The starting design was a 119-residue nanobody modelled against shikimate kinase from Planctomycetota.

Target sequence: MPTLPLRRHIILMGLRASGKSTLGAETALLLGVPFVDLDDRTRAILGDPTVAKAFERVGEPGFRAAESTALAEALAQPPQVIALGGGTPTAPRAADALAAARRESRALLVFLDLPLELLAERLAAHQGDRPSLTGRGVVEEIEDVARMRRPLYAALAELRFFEPLRATALVSIITSQVGSDSSSTRG

Starting nanobody: QVKLQESGGGLVQPGESLTLSCAVSVRDFSSYIMGWYRQAPGKQREMVASIFPTGRTKYLDSVKGRFTVSRDNTKNTVKLQMNSLKPEDTAIYYCNANNRFGPGGLDYWGQGTQVTVSS

Predicted complex (target, then binder):
């Protein structure tokens, strides 16, 4: 059957290590649309060679201001897949823009709400040249961050997944959601 | 160039106290999770105490009630008060400043300070 054009941005949210960028890039490839990593766009606006250096230079307020610009630019494009930064929904302007895009059916918001032990395991494995750590300390740190952030993600999300998701499965679900939306108001 | 400088380590008798301090040169210090980790010979580095931007703290079970972590956001310092020290607390203690869950996954470590509790 022919694939319908993507009608809404697909926005992936979740804590760091939830796999937003990998799933997002693969999903965008399958849908034939661009992929945007919002942290990378924010870095580019700020003019730094890496996200880490951008954040080090400008701090959280400076990063959030540039992030708001990056988000507005991404949402102004034709429908695409956008992976948010882990802290994007904590900024009021970004949260308002995301909520408006959802209300106006311009975006489908997806929360990758993976088990915290899995996130901690992934963060420990991808520390690079950092010292080896027990997983317990990382789990306790992510628990506190999750306590603060999960309600924000949940309030924005239209879809919420509690286990790792393959891009093929996400595309199938998105296609089903588009079909469901075709019965909207006749007024 | 971020620097974390630990101080306050040393050799003590069981039951004595030490205060570790860490001076941290980061922009936006108040946004970092600060922590103390320790590593004994032949073991992995383990979290001893963490203190969050909100002031919330977490402790390793074996030190709870004996150790207290605190931070001073105006002086960019974090301290670990270690009371009732035991031989099993002997380790190199490391200061950590991280925004691991933020953009870029920032994670900085000091060089460590030796704490030795003799028997």
């Amino acid at each position: 059957m022919p694939t319908l054009p993507l009608r809404r941005h697909i926005i992936l949210m979740g804590l760091r290590a939830s796999g937003k960028s990998t799933l997002g890039a693969e999903t965008a490839l399958l849908l034939g649309v661009p992929f945007v990593d919002l942290d990378d766009r924010t870095r580019a606006i700020l003019g730094d060679p890496t996200v880490a250096k951008a954040f080090e230079r400008v701090g959280e307020p400076g990063f959030r201001a540039a992030e708001s610009t990056a988000l507005a630019e991404a949402l102004a494009q034709p429908p695409q897949v956008i992976a948010l930064g882990g802290g994007t929904p904590t900024a009021p302007r970004a949260a308002d823009a995301l909520a408006a895009a959802r209300r106006e059916s311009r975006a489908l918001l997806v929360f990758l709400d993976l088990p915290l032990e899995l996130l901690a395991e992934r963060l420990a494995a991808h520390q690079g040249d950092r010292p080896s750590l027990t997983g317990r300390g990382v789990v306790e740190e992510i628990e506190d961050v999750a306590r603060m952030r999960r309600p924000l993600y949940a309030a924005l999300a239209e879809l919420r997944f509690f286990e790792p998701l393959r891009a093929t499965a996400l595309v199938s679900i998105i296609t089903s959601q588009v079909g469901s939306d075709s019965s909207s108001t006749r007024g | 160039q971020v620097k974390l400088q630990e101080s306050g380590g040393g050799l003590v008798q069981p039951g004595e106290s030490l205060t570790l301090s860490c001076a941290v040169s980061v922009r936006d210090f108040s946004s970092y999770i600060m922590g103390w980790y320790r590593q004994a010979p032949g073991k992995q580095r383990e979290m001893v105490a963490s203190i969050f931007p909100t002031g919330r703290t977490k402790y390793l079970d074996s030190v709870k009630g004996r150790f207290t972590v605190s931070r001073d956001n105006t002086k960019n310092t974090v301290k670990l008060q270690m009371n009732s020290l035991k031989p099993e607390d002997t380790a190199i203690y490391y200061c950590n400043a991280n925004n691991r869950f933020g953009p870029g996954g920032l994670d900085y470590w000091g060089q460590g300070t030796q704490v030795t509790v003799s028997s």

Numbering runs sequentially along each chain, without an antibody scheme. The nanobody's CDR3 loop lay at the centre of the interface, with F101 against the target's L123, E141, I142 and V145, and P103 against its F55 and F63. CDR1 reached target residues R57 to E60, CDR2 faced an acidic helical stretch from E140 to D144, and the framework leaned on the target loop around L133.

All structures and outcomes here are computed predictions, and none has been checked at the bench. Each mutant was built on and compared with the best design so far, called the reference. Replacements always refer to the nanobody.

## Mutant 1: I33->K/R56->I/P103->T

I33 grazed the target's E141 and V145, R56 formed a salt bridge with its D144, and P103 rested on its F55 and F63. In terms of predicted binding, the trio was a large step backward from the reference. No reliable pose emerged, so the contacts could not explain the loss.

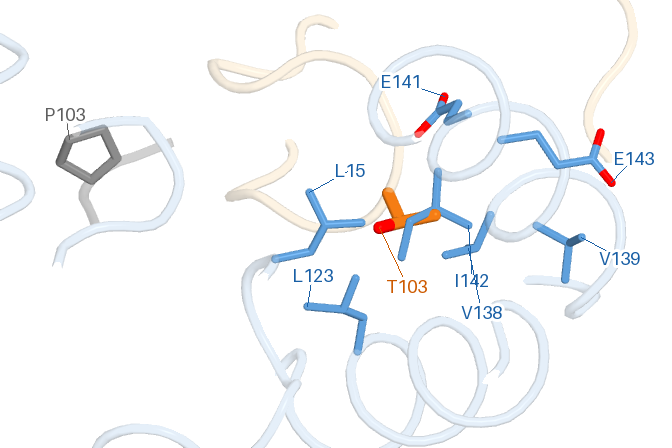
P103->T laid onto the reference pose near target L123, E141 and I142, with the old side chain gray, the new one orange and target residues blue. The close-ups each come from a single predicted structure, whose polar contacts are dashed; some don't hold up in repeat predictions, and the text doesn't count them.

## Mutant 2: R27->A/R100->H

R27 in CDR1 hydrogen-bonded to the backbone of target R57 and lay against V58 and G59. R100 in CDR3 paired with target E141 and bonded through its backbone to R16. The replacements were likely, relative to the reference, very detrimental to binding. The mutant could not be placed with confidence, though giving up positive charge near an acidic surface may have hurt.

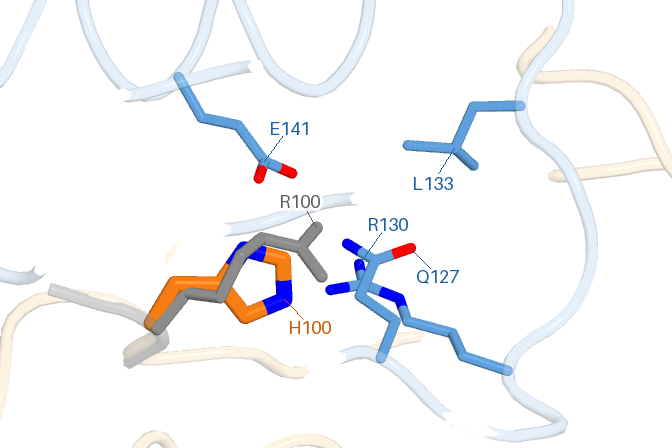
R100->H with target Q127, R130, L133 and E141.

## Mutant 3: F52->L/R56->K/Y108->H

F52 leaned on the target's E141 and D144, R56 paired with that same aspartate, and Y108 hydrogen-bonded to target E56. Carrying these replacements, the nanobody was probably a much weaker binder than the reference. The changes were fairly conservative, yet they left no dependable pose from which to assign blame.

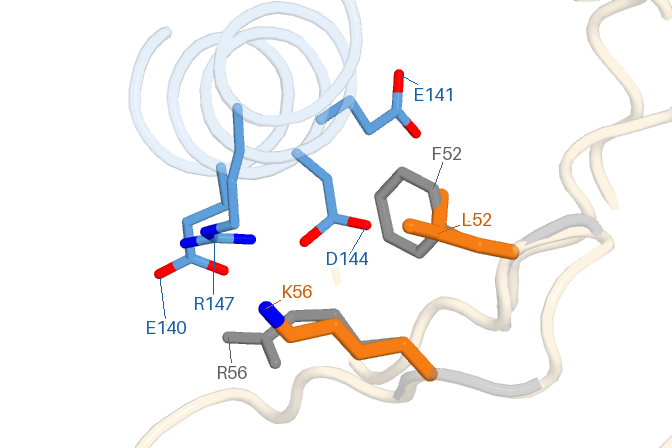
R56->K and F52->L laid onto the reference pose, near target E140, E141, D144 and R147.

## Mutant 4: S31->N/G102->S

S31 in CDR1 only brushed target E60, as G102 in CDR3 did target R16. For predicted binding, this was a major setback, and the pose was uncertain. Glycine allows backbone shapes that other residues resist, so serine may have distorted CDR3, although S31->N could also have been responsible.

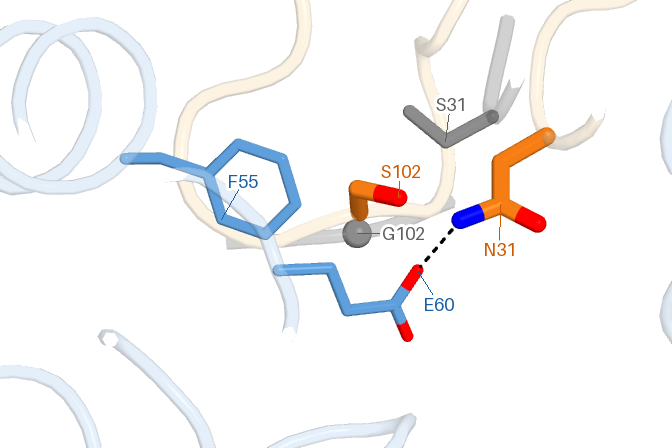
G102->S and S31->N with target F55 and E60.

## Mutant 5: L106->V/D107->H

In CDR3, L106 sat against the target's A52, F55 and E56, while D107 made a salt bridge with its R130. Relative to the reference, the pair was likely very harmful to binding. No convincing complex formed in the model, leaving the shorter side chain and the lost negative charge as possible causes.

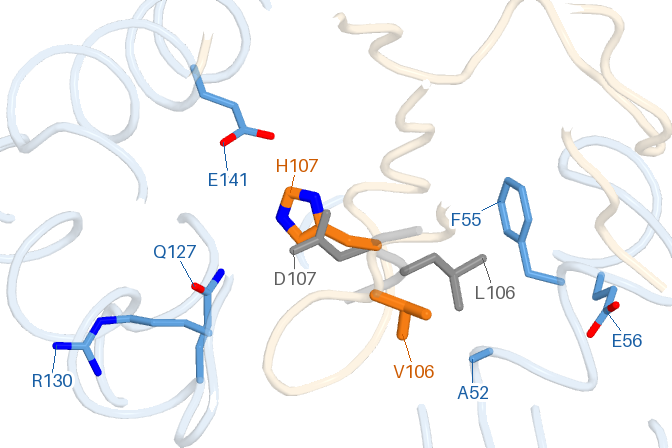
L106->V and D107->H with target A52, F55, E56 and R130.

## Mutant 6: P103->W

P103 nestled against the aromatic rings of target F55 and F63. With tryptophan there, the nanobody probably bound far more weakly than the reference. Its pose was unresolved, but this lone replacement suggested that the site needed proline's compact shape, its rigid backbone, or both.

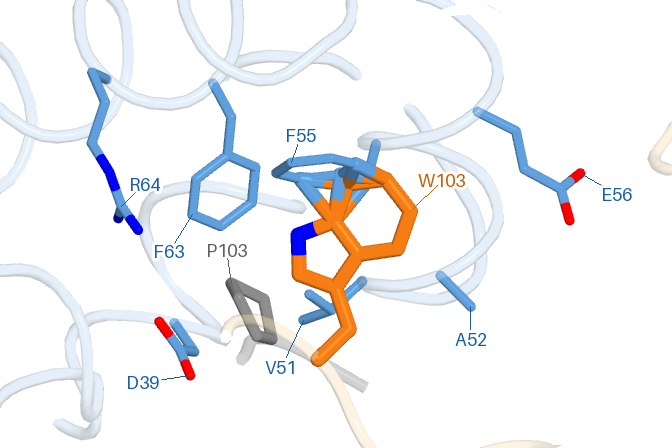
P103->W with target V51, F55, F63 and R64.

## Mutant 7: P103->T/G105->D/Y108->V

P103 contacted target F55 and F63, the backbone of G105 bonded to target R130, and Y108 bonded to target E56. In terms of expected binding, the combination fell far behind the reference and had no trustworthy pose. Every mutant lacking P103 had now fared badly, which made that replacement a suspect without settling the effects of the other two.

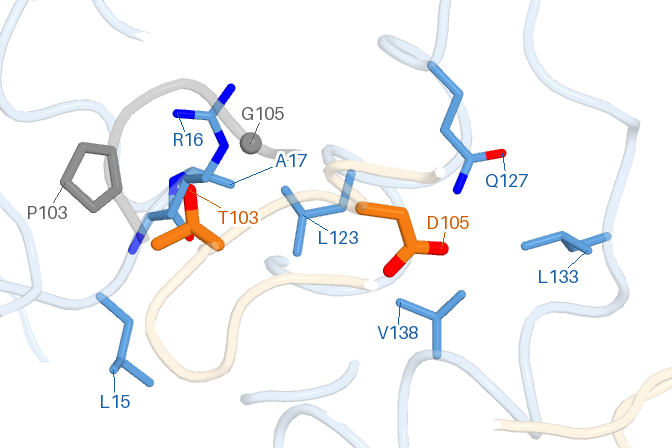
P103->T and G105->D laid onto the reference pose, near target R16, L123, Q127 and L133.

## Mutant 8: F52->D/L106->W

F52 lay on the target's E141 and D144, and L106 on its A52, F55 and E56. These replacements were likely to damage binding severely compared with the reference. Without a reliable structure, the reasons remained guesses: aspartate may have been repelled by the acidic helix, or tryptophan may have been too bulky.

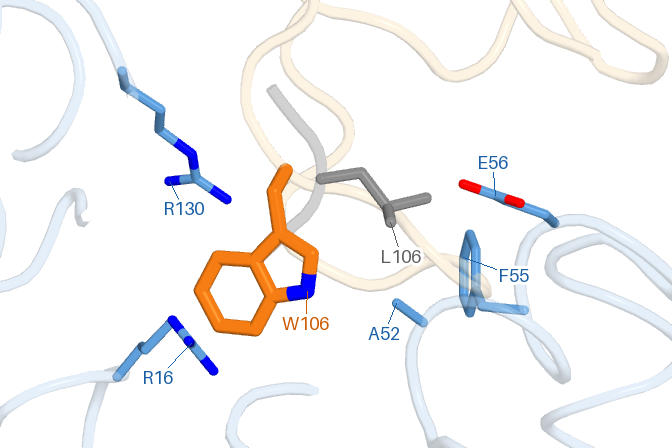
L106->W laid onto the reference pose, near target A52, F55 and E56.

## Mutant 9: D28->I

D28 in CDR1 hydrogen-bonded to the backbone of target E60, close to that residue's own negative charge. Carrying D28->I, the nanobody was probably about as good a binder as the reference, and the replacement was not kept.

Isoleucine settled against target F55 and G59. Elsewhere, the nanobody's M47 and S50 took over contacts with target E140 and E141 from its K58 and N98. The gains and losses apparently cancelled.

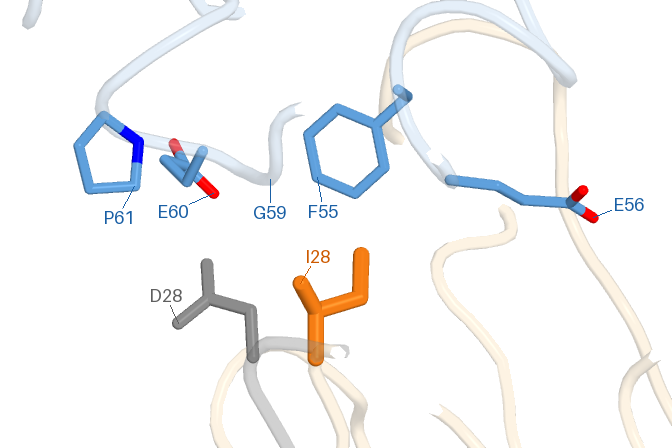
D28->I with target F55, G59 and E60.

## Mutant 10: G104->I

G104 in CDR3 made only glancing contact with the target's R16, V51 and A52. In modelled binding, isoleucine was a long step backward from the reference. No credible pose was found, perhaps because this part of the loop needed glycine's small size or flexibility.

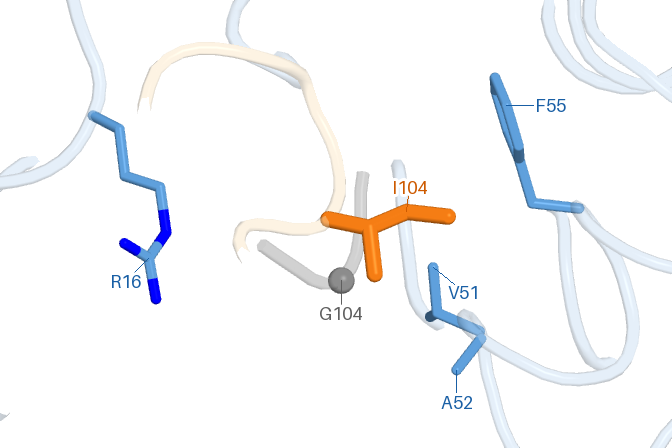
G104->I with target R16, V51, A52 and F55.

## Mutant 11: I33->S

I33 in CDR1 just reached the target's E141 and V145. Relative to the reference, I33->S was likely beneficial for binding, and this mutant became the new reference.

Serine made no consistent target contact, and the nanobody's Y108 stopped resting against target E56, so the contacts did not explain the gain. A small polar residue may simply have been a better neighbour for the target's charged E141.

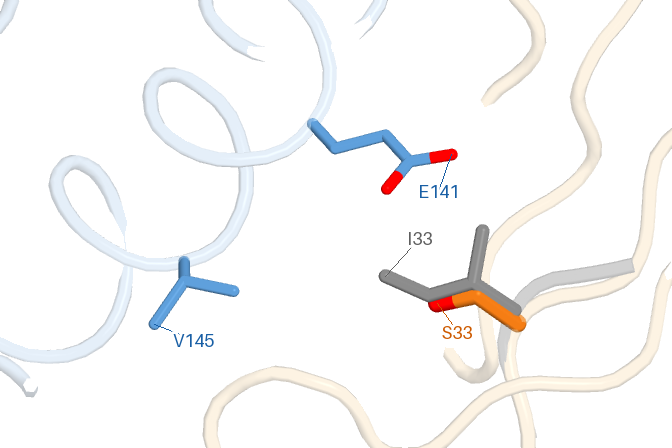
I33->S with target E141 and V145.

## Mutant 12: G105->D/L106->N

In the new reference, G105 skimmed target R16, and L106 still lay against target A52, F55 and E56. Carrying both replacements, the nanobody was probably a much stronger binder, and it became the reference.

D105 formed a salt bridge and a backbone hydrogen bond with target R130, while N106 touched target A52 and bonded to its backbone. The nanobody's S33 also took over from its Y37 in bonding to target E141. Well-placed polar partners seem to have outweighed leucine's broader packing, though neither replacement could be credited alone. G105->D had also appeared in mutant 7, a reminder that a poor combination does not condemn all its parts.

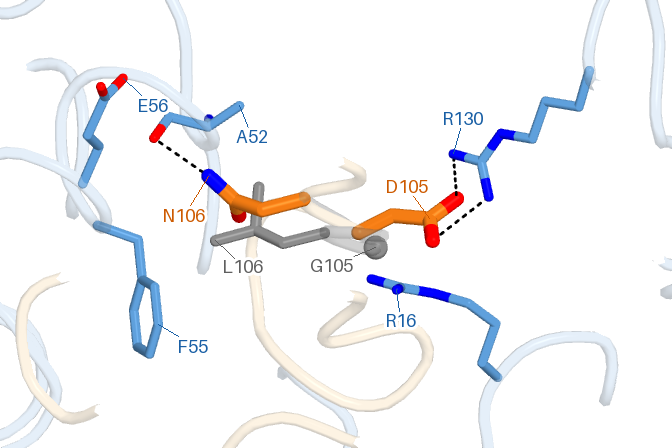
L106->N and G105->D with target A52, F55, E56 and R130.

## Mutant 13: S33->G/N99->S

S33 now hydrogen-bonded to target E141, while N99 in CDR3 lightly touched target R16 and F55. In terms of predicted binding, this pair was a large step down from the reference.

S99 rested on target F55, but G33 had no lasting contact, and CDR2 shifted its packing along the acidic helix. Losing the hydroxyl at position 33 plausibly contributed, although its effect was not isolated.

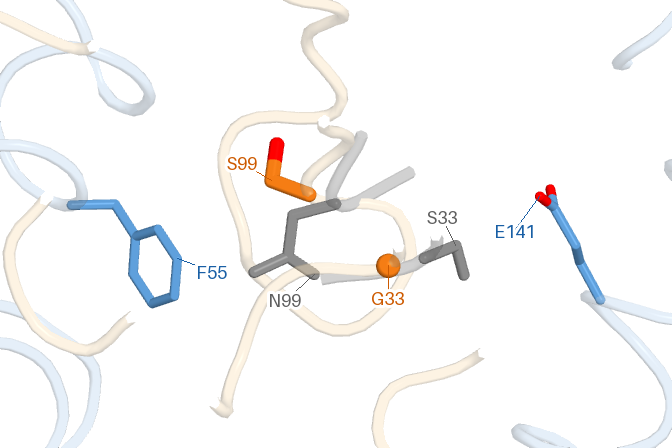
N99->S and S33->G with target F55 and E141.

## Mutant 14: G104->D

G104 sat at the edge of contact with target V51 and A52. Aspartate was likely, relative to the reference, highly detrimental to binding.

D104 pressed against target A52 and F55, with its charge near E56. The nanobody's N106 lost its hold on target A52, and its P103 lost a backbone bond to target R16. Repulsion may have contributed, but uncharged isoleucine had also fared badly, pointing to a need for glycine itself.

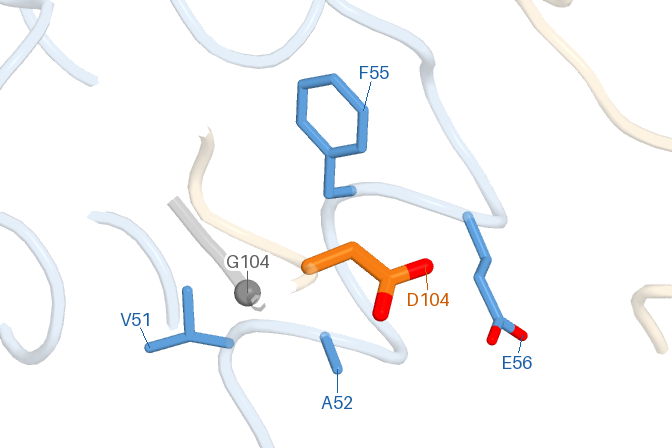
G104->D with target V51, A52, F55 and E56.

## Mutant 15: F101->L

F101 was tucked among the target's R16, L123, E141, I142 and V145, with a backbone bond to R149. With leucine instead, the nanobody was probably a weaker binder than the reference.

L101 retained only target I142 and V145. Leucine is hydrophobic too, but it apparently could not span the pocket as the aromatic ring had.

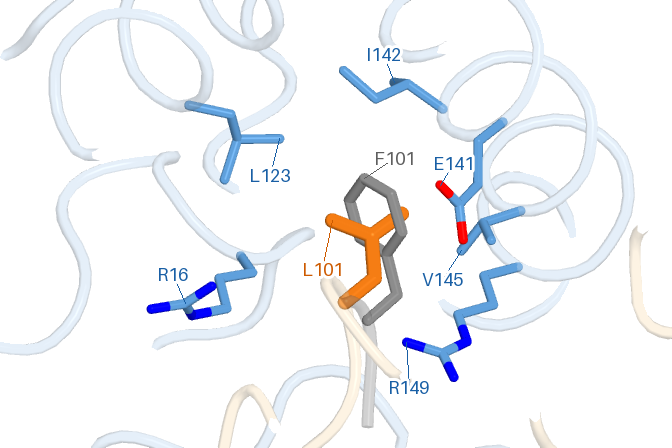
F101->L with target R16, L123, I142, V145 and R149.

## Mutant 16: R100->D/F101->W/N106->M

R100 paired with target E141, contacted R16 and L123, and lay near the positive R130. F101 filled its pocket, and N106 bonded to the backbone of target A52. For expected binding, the set was a substantial loss against the reference.

D100 made salt bridges with target R16 and R130 but sat near the negative E141. W101 kept the pocket contacts, and M106 traded target A52 for F55. The nanobody's G102, P103 and D105 all lost backbone bonds to target R16 or R130, suggesting that the new salt bridges could not compensate for a poorly seated loop.

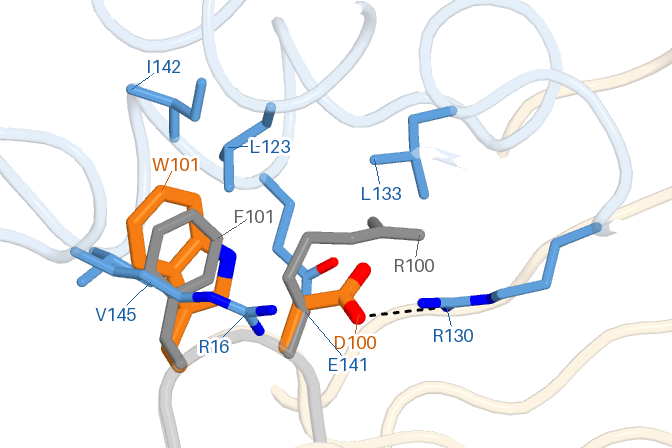
F101->W and R100->D with target R16, L123, R130, E141 and I142.

## Mutant 17: D28->S/T54->S/R100->K

D28 touched target G59 and bonded to the backbone of E60, T54 in CDR2 bonded to target D144, and R100 lay near both target E141 and R130. Carrying these replacements, the nanobody was probably a stronger binder than the reference, and all three were kept.

Both serines preserved their predecessors' hydrogen bonds, and the nanobody's S31 gained one to target E60. K100 still contacted target R16 and L123, but shed both the salt bridge to E141 and the close approach to R130. Reduced repulsion may have helped, though the replacements were not tested separately.

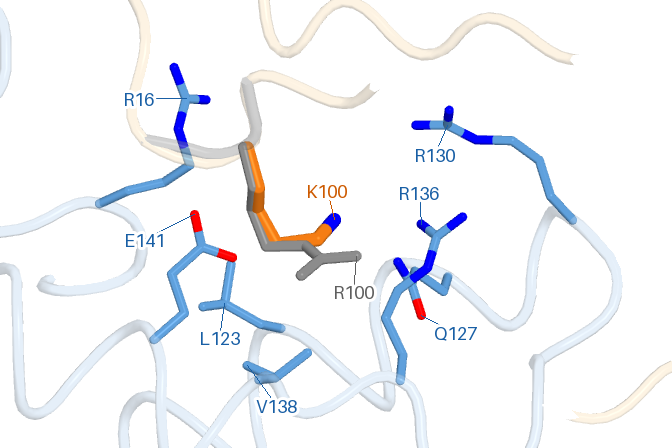
R100->K with target R16, L123, R130 and E141.

## The final design and what the target wants

The best design overall was mutant 17, carrying D28->S/I33->S/T54->S/R100->K/G105->D/L106->N. It was predicted to bind far better than the starting nanobody, with a confidently modelled interface.

Final nanobody: QVKLQESGGGLVQPGESLTLSCAVSVRSFSSYSMGWYRQAPGKQREMVASIFPSGRTKYLDSVKGRFTVSRDNTKNTVKLQMNSLKPEDTAIYYCNANNKFGPGDNDYWGQGTQVTVSS

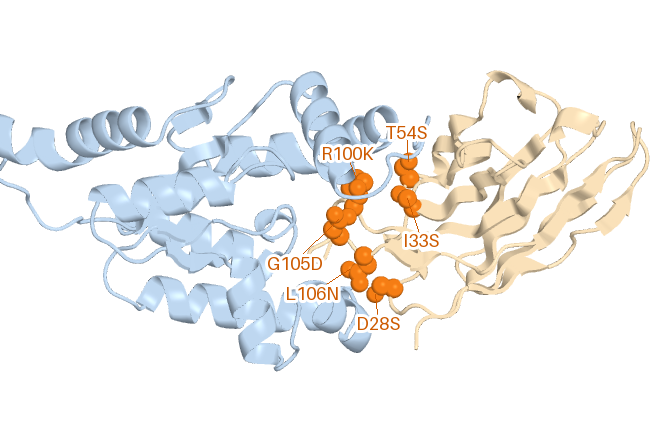
The final complex, with the target pale blue, the nanobody pale orange and side chains that differ from the start as orange spheres.

The predictions favored a binder anchored by CDR3, with an aromatic F101 against the target's L123, I142 and V145, and a compact P103 against its F55 and F63. Around that core, they favored the pairing of an acidic D105 facing target R130 with an N106 amide reaching the backbone of target A52. Position 100 stayed positive in every improved design, though its salt bridge was dispensable.

Outside CDR3, the predictions favored a small, polar serine at binder position 33 beside target E141, and accepted serines at 28 and 54. The binder's aromatic F52 and basic R56 and K58 remained against the acidic helix.

The clearest things to avoid in the binder were replacing G104, adding bulk at 103 and shrinking F101. With less certainty, the predictions also argued against changes that broke CDR3's backbone hydrogen bonds to the target's R16 and R130, even when new salt bridges came in exchange.